Side-chain replacements in a nanobody designed against a DUF59 domain-containing protein

Target, a DUF59 domain-containing protein from a Chloroflexota bacterium: MPITKQEMERVKEIILDGAKTHFPPDVQFQDANVTVKLDAYDEEFINVELLYIADNPVLDGHLMNTLFRVIDEPILASGITAHTLVRYIDINDPTWRGYHKSSTPPSPEP

Starting nanobody: EVQLVESGGGVVQPGGSLRLSCVASRITVSTTIMAWYRQTPGNQRDWLATIMASGSTYYADSVKGRFTVSRDNAKNTVYLQMNSLRPEDTALYYCRDLIGDYWGQGTLVTVSS

The two are predicted to dock like this:
């Protein structure tokens, strides 16, 4: 069944709620961009860009790999059977959102 | 030494009700994500319900409308209210802290005449 806009907003709420608890409080989740995409086999998947700010932007890999434990069943219970793909986006990372401006000229070194 | 202790299981007739309790120590139920599962012999554990730290609740289709998860933060306790019980609800019921991945020991519910 096609995923509705209302269902995608529900997924966003679940993911932000779960992630806020799953990670330590110094990781501040700002928003989540939730879209439905088709893979190469025309199967729907839920693409999630989970946007965060943290003083230490290197997130714990175990926590990243285990977020599914807290969100998968609530998402399924919302009527969404598509798999979820989560990408963690440090919004202060200059390589994201086209922060790839021309390099500053190389400084002369010592 | 996180401990989760379920209680409230017992024998009940079809159509009856039970309330299960899960008392937590060394974690705070209002700041974690708690869930209920059940297991019948020879089968894997089935998810039933989740209560988020926010208080949002979610239910498996098999129990939606019959089971309610809730918590009492002052008692550090999560509940599962089970109504309109059926023989297929007979199982060992577990609570789980999803953040710490910690399980209780289970409480047995038997639904039969």
């Amino acid at each position: 069944m096609p995923i509705t806009k209302q269902e995608m907003e529900r997924v966003k709420e679940i993911i932000l709620d779960g992630a806020k608890t799953h990670f330590p409080p110094d990781v501040q989740f700002q928003d989540a961009n939730v879209t439905v995409k088709l893979d190469a086999y025309d199967e729907e998947f839920i693409n999630v860009e989970l946007l965060y700010i943290a003083d230490n932007p290197v997130l714990d890999g175990h926590l990243m790999n285990t977020l599914f434990r807290v969100i998968d069943e609530p998402i399924l219970a919302s009527g969404i059977t598509a798999h979820t793909l989560v990408r963690y986006i440090d919004i202060n990372d200059p390589t994201w959102r086209g922060y790839h401006k021309s390099s500053t000229p190389p400084s002369p070194e010592p | 030494e996180v401990q989760l202790v379920e209680s409230g299981g017992g024998v009940v007739q079809p159509g009856g009700s039970l309330r299960l309790s899960c008392v937590a120590s060394r974690i705070t139920v209002s700041t974690t994500i708690m869930a209920w599962y059940r297991q019948t012999p020879g089968n894997q554990r089935d998810w039933l319900a989740t209560i988020m730290a926010s208080g949002s609740t979610y239910y498996a289709d098999s129990v939606k409308g019959r089971f309610t998860v809730s918590r009492d933060n002052a008692k550090n306790t999560v509940y599962l209210q089970m109504n309109s019980l059926r023989p297929e609800d007979t199982a060992l019921y577990y609570c789980r802290d999803l953040i710490g991945d910690y399980w209780g020991q289970g409480t047995l519910v038997t639904v039969s005449s």

Residues are numbered sequentially along each chain, without an antibody numbering scheme. The site is a helical surface where the target's nonpolar Ile14, Val70, Pro74 and Ala77 lie among polar and charged residues, including Arg10, Asp17, Thr21, His22, Arg69 and Glu73. The nanobody meets it with all three CDR loops and framework Trp47. All structures and effects on binding described here come from prediction, not from experiment. Each design is compared with its parent, the best design up to that point.

Design 1. Tyr58Trp replaces a CDR2 tyrosine that rests on the target's Ile14 and Pro74. Predicted binding is greatly reduced, and the model finds no reliable pose. The indole is still aromatic but may be too wide for this patch. The starting nanobody remains the parent.

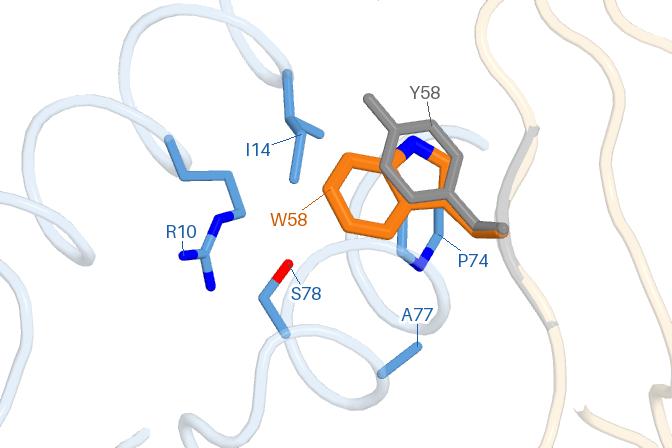
Tyr58Trp overlaid on the parent's pose, with the old side chain in gray, the new one in orange and target residues, including Ile14 and Pro74, in blue. These views use one predicted model apiece and draw its polar contacts as dashes; the text counts only contacts that most of the models share.

Design 2. Ala53Glu and Tyr58Arg alter CDR2 residues that touch the target's Thr21 and its Ile14 and Pro74, respectively. The pair is computed to be highly unfavorable and is dropped. No dependable complex forms. Both replacements put charge where uncharged side chains packed, and either could be responsible.

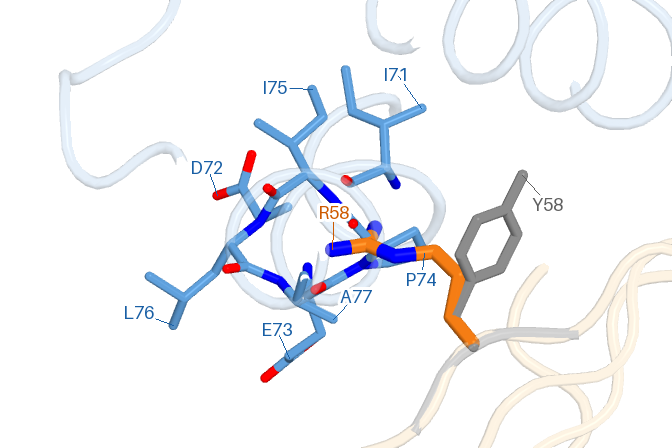
Tyr58Arg overlaid on the parent's pose, near target Glu73, Pro74 and Ala77.

Design 3. Ala53Val alone enlarges the methyl group lying against target Thr21. This design is predicted to bind much worse and is set aside. Its placement on the target is uncertain; possibly this parent leaves no room for a branched side chain here.

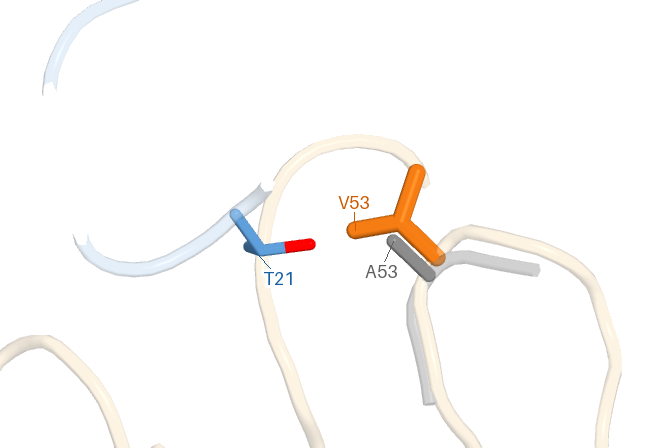
Ala53Val beside target Thr21.

Design 4. Ile99Tyr changes a CDR3 residue that contacts the target's Thr21 and His22 and hydrogen-bonds through its backbone to Arg69. The replacement is expected to hurt considerably and is not kept. The model cannot settle on a pose, perhaps because the long phenolic side chain overfills the space beside His22.

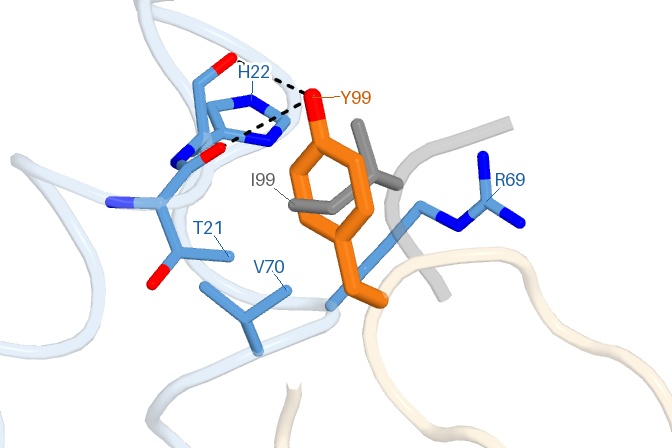
Ile99Tyr with target Thr21, His22, Arg69 and Val70.

Design 5. Ile99His puts an imidazole in place of the same isoleucine, next to target Thr21, His22 and Arg69. Predicted binding is improved, and this design becomes the parent. His99 packs against target His22 and hydrogen-bonds to both its side chain and its backbone, while keeping the backbone bond to Arg69. Nanobody Met52 also gains contact with target Val70. A compact polar ring probably suits this spot because it offers hydrogen bonds that isoleucine cannot, without the length of tyrosine.

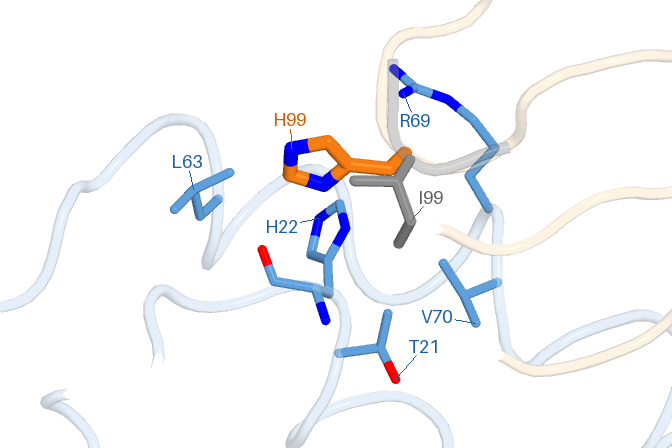
Ile99His with target Thr21, His22, Arg69 and Val70.

Design 6. Leu98Tyr replaces a CDR3 leucine that covers target Val70 and makes a backbone hydrogen bond to Arg69. It is expected to reduce affinity sharply, so leucine stays. No credible pose emerges. A rigid ring may not reproduce the fit of leucine against Val70.

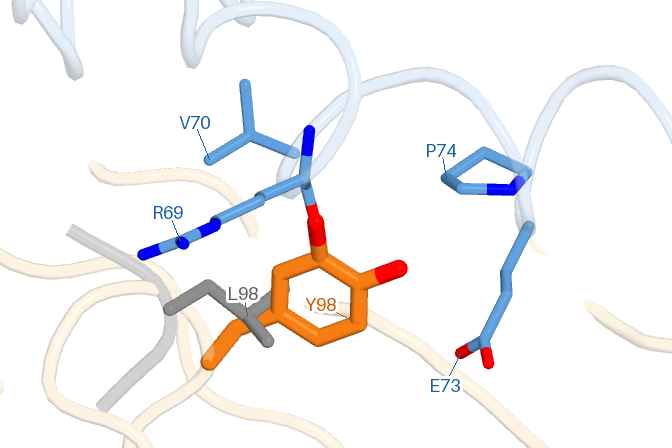
Leu98Tyr with target Arg69, Val70, Glu73 and Pro74.

Design 7. Tyr58Leu exchanges the ring, which in this parent touches the target's Arg10, Ile14 and Pro74, for an aliphatic group. The design is predicted to bind far worse and is discarded. With no reliable structure to inspect, the likely lesson is that hydrophobicity alone cannot substitute for tyrosine's flat face and reach.

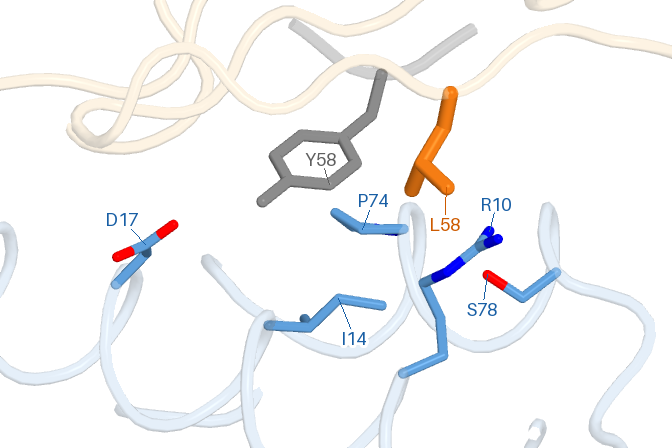
Tyr58Leu with target Arg10, Ile14 and Pro74.

Design 8. Met52Asn shortens a CDR2 side chain that lies across the target's Asp17, Gly18 and Val70. Predicted binding is strongly reduced, and methionine is retained. The complex is poorly defined. A short polar amide presumably cannot span these residues as the flexible, nonpolar methionine does.

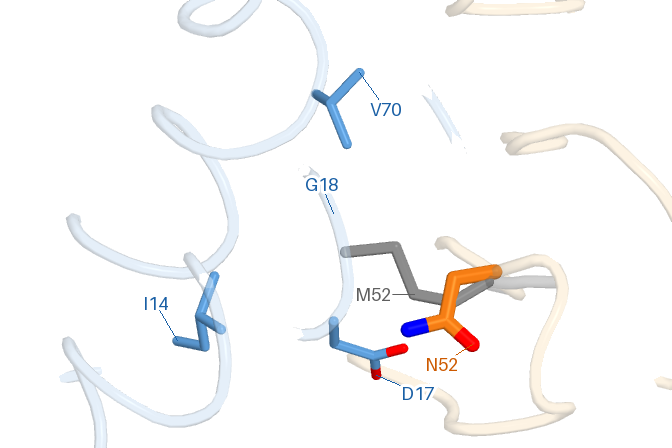
Met52Asn overlaid on the parent's pose, with target Asp17, Gly18 and Val70.

Design 9. Thr32Trp and Ile33Met are made together in CDR1, where Thr32 only grazes target Thr21 and Ile33 sits against Thr21 and Val70. The combination is computed to be very unfavorable and is not carried forward. It yields no trustworthy pose. Added bulk and length may crowd the loop, though the two effects cannot be separated.

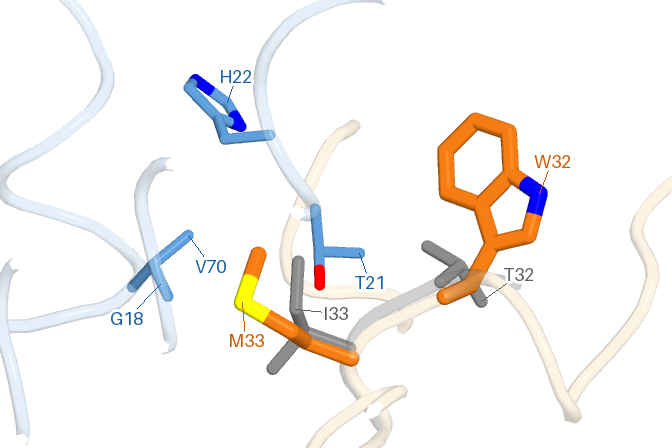
Thr32Trp and Ile33Met overlaid on the parent's pose, with target Thr21, His22 and Val70.

Design 10. Tyr58Asn places a small amide where the ring meets target Arg10, Ile14 and Pro74. This is expected to hurt badly, and the parent stands. The model gives no firm placement, consistent with asparagine leaving the nonpolar patch largely uncovered.

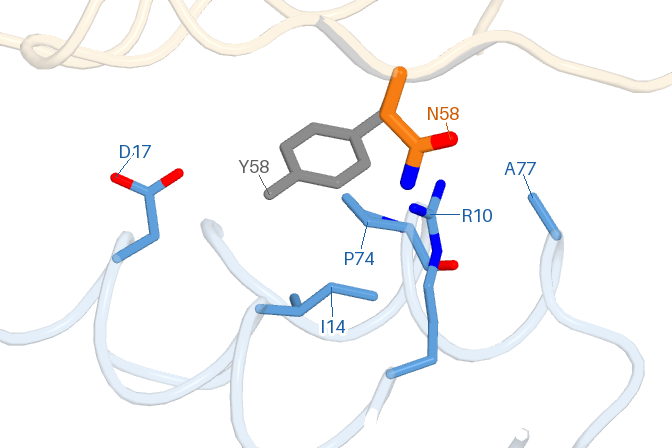
Tyr58Asn overlaid on the parent's pose, with target Arg10, Ile14 and Pro74.

Design 11. Thr32Arg and Ile33Ser change the CDR1 threonine that brushes target Thr21 and the isoleucine packed against Thr21 and Val70. The pair is expected to enhance affinity, and both replacements enter the parent. Arg32 has no persistent target contact, and Ser33 only skims Thr21 and Val70. Elsewhere, nanobody His99 gains packing and a hydrogen bond with target Thr21, and Thr50 meets target Pro74. Nanobody Trp47 loses contact with Pro74, Met52 with Gly18, and Ser56 its hydrogen bond to Asp17. A smaller residue 33 may let the interface resettle, but neither replacement can be credited alone.

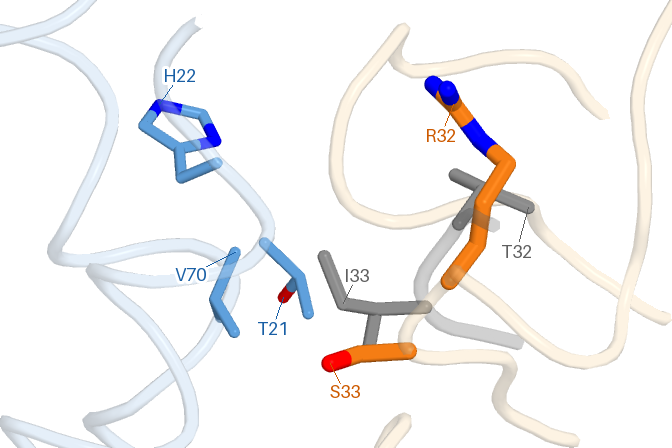
Thr32Arg and Ile33Ser with target Thr21, His22 and Val70.

Design 12. Ala53Ser adds a hydroxyl to the residue touching target Thr21, and Gly100Gln adds a side chain where CDR3 just reaches target Arg69. Predicted binding is greatly reduced, and both are dropped. Ser53 packs against and hydrogen-bonds to Thr21, while Gln100 remains marginal to Arg69. However, the contacts gained in design 11 disappear, including those between His99 and Thr21, and the ones lost there return. The new hydrogen bond may not repay this rearrangement, which either replacement could cause.

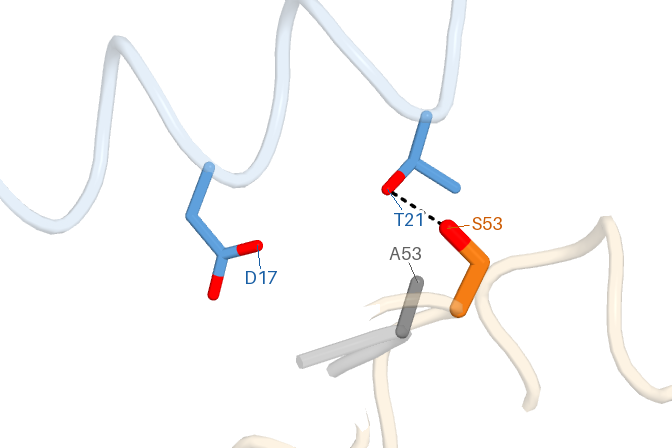
Ala53Ser with target Asp17 and Thr21.

Design 13. Tyr58Lys replaces a tyrosine that now hydrogen-bonds to target Arg10 as well as lying against Arg10, Ile14 and Pro74. The change is computed to be strongly unfavorable, and tyrosine stays. No stable pose is predicted. Lysine lacks the ring and would bring positive charge near Arg10, either of which may matter.

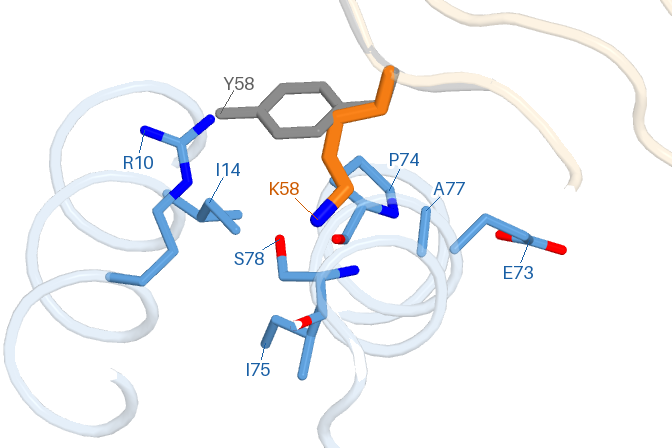
Tyr58Lys overlaid on the parent's pose, with target Arg10, Ile14 and Pro74.

Design 14. Ala53Val again enlarges the alanine against target Thr21, now in a parent carrying Arg32, Ser33 and His99. This design is predicted to bind better and becomes the parent. Val53 packs against Thr21, and the backbone of nanobody Thr31 gains a hydrogen bond to it, while His99 no longer packs there. The contrast with design 3 shows that the effect depends on the other replacements. Shrinking residue 33, which also touched Thr21, may have made room for valine, although that is not tested separately.

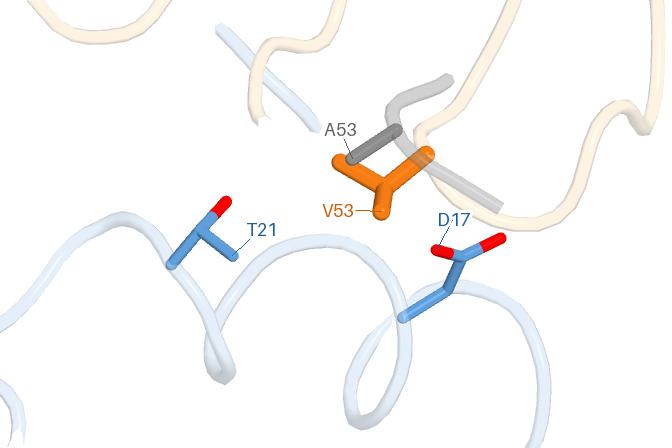
Ala53Val with target Asp17 and Thr21.

Design 15. Ser33Gln lengthens a side chain that makes only glancing contact with target Val70. It is expected to reduce affinity substantially and is not adopted. The pose becomes unreliable, suggesting that sparse contact here does not mean space for a long side chain.

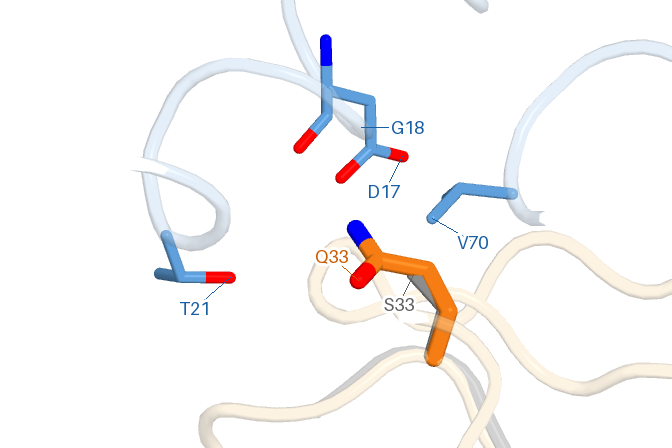
Ser33Gln overlaid on the parent's pose, with target Gly18, Thr21 and Val70.

Design 16. Ser33Arg puts a long, charged residue at the same position at the edge of target Val70. Predicted binding is much reduced, so serine remains. The model finds no convincing complex. Crowding is again plausible, and the nearby target Arg69 could add repulsion.

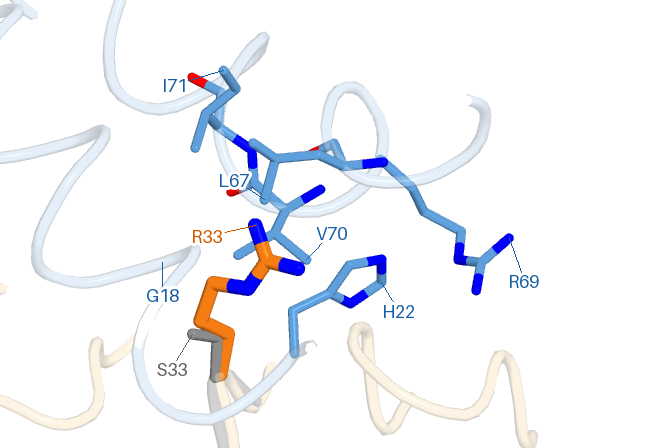
Ser33Arg overlaid on the parent's pose, with target His22, Arg69 and Val70.

Design 17. Ser54Val replaces a CDR2 serine that hydrogen-bonds to target Asp17 through both its side chain and its backbone. The design is predicted to bind far worse and is set aside. No dependable pose results. Valine removes the hydroxyl and sets a nonpolar group beside a carboxylate, probably depriving Asp17 of a partner.

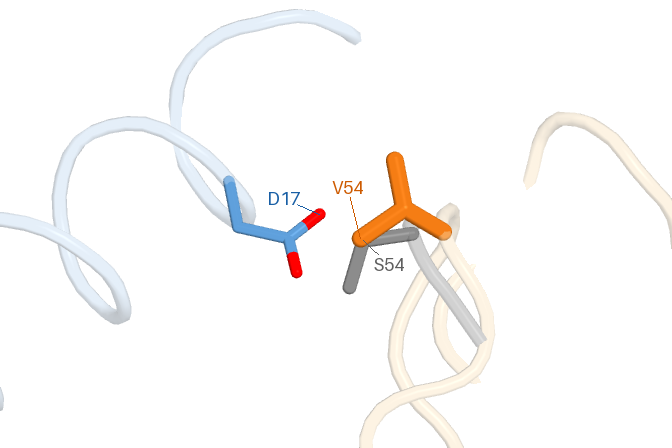
Ser54Val overlaid on the parent's pose, beside target Asp17.

Design 18. Ser54Ala removes the hydroxyl bonded to target Asp17, and Leu98Val shortens the leucine that covers target Val70 and bonds through its backbone to Arg69. Together they are expected to hurt greatly, and neither is kept. The complex is not confidently placed. The lost hydrogen bond, reduced reach toward Val70, or both may be responsible.

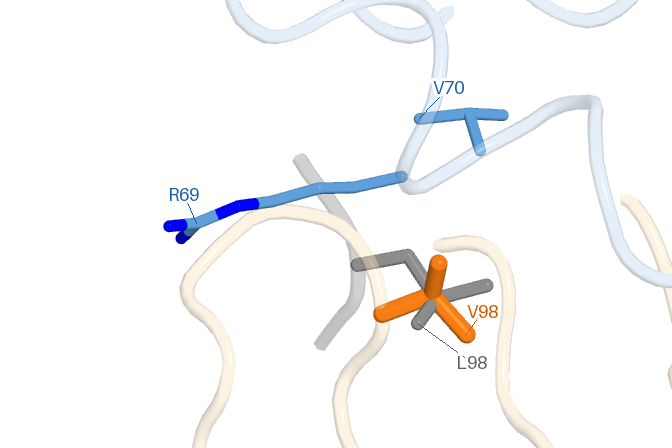
Leu98Val with target Arg69 and Val70.

The best design overall is design 14, carrying Thr32Arg, Ile33Ser, Ala53Val and Ile99His. It is predicted to bind far better than the starting nanobody, with a confidently modelled interface.

Final nanobody: EVQLVESGGGVVQPGGSLRLSCVASRITVSTRSMAWYRQTPGNQRDWLATIMVSGSTYYADSVKGRFTVSRDNAKNTVYLQMNSLRPEDTALYYCRDLHGDYWGQGTLVTVSS

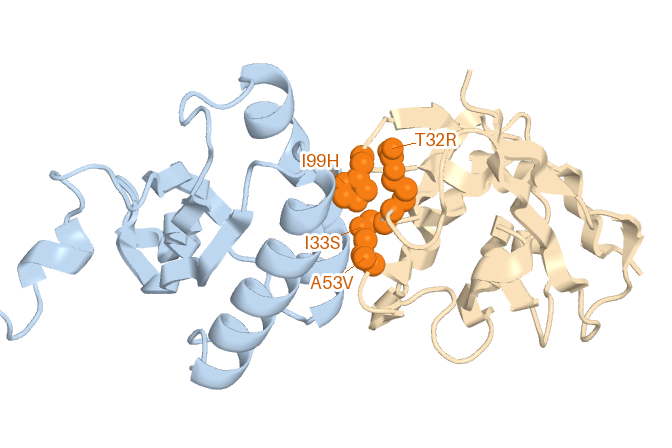
The final complex, with the target in pale blue, the nanobody in pale orange and side chains that differ from the start as orange spheres.

Against this target, the predictions favor closely fitted nonpolar packing joined to specific hydrogen bonds. The target's Ile14 and Pro74 are best covered by nanobody Tyr58, for which no larger, smaller or charged substitute tried is tolerated. Target Asp17 calls for a small hydrogen-bond donor, Ser54, with the long nonpolar Met52 alongside. Target His22 is suited by the compact polar ring of His99, and Val70 by Leu98. Target Arg69 is held by the backbones of residues 98 and 99 and a salt bridge from Asp101, despite the like charge of nearby nanobody Arg96. Trp47 rests on target Glu73 and Ala77; it, Arg96 and Asp101 are not varied.

Around target Thr21, the predictions favor a small Ser33, introduced with Arg32, and favor Val53 only in the parent that has these and His99. They disfavor long side chains at position 33, tyrosine at 98 or 99, a short polar residue at 52, and loss of the hydroxyl at 54.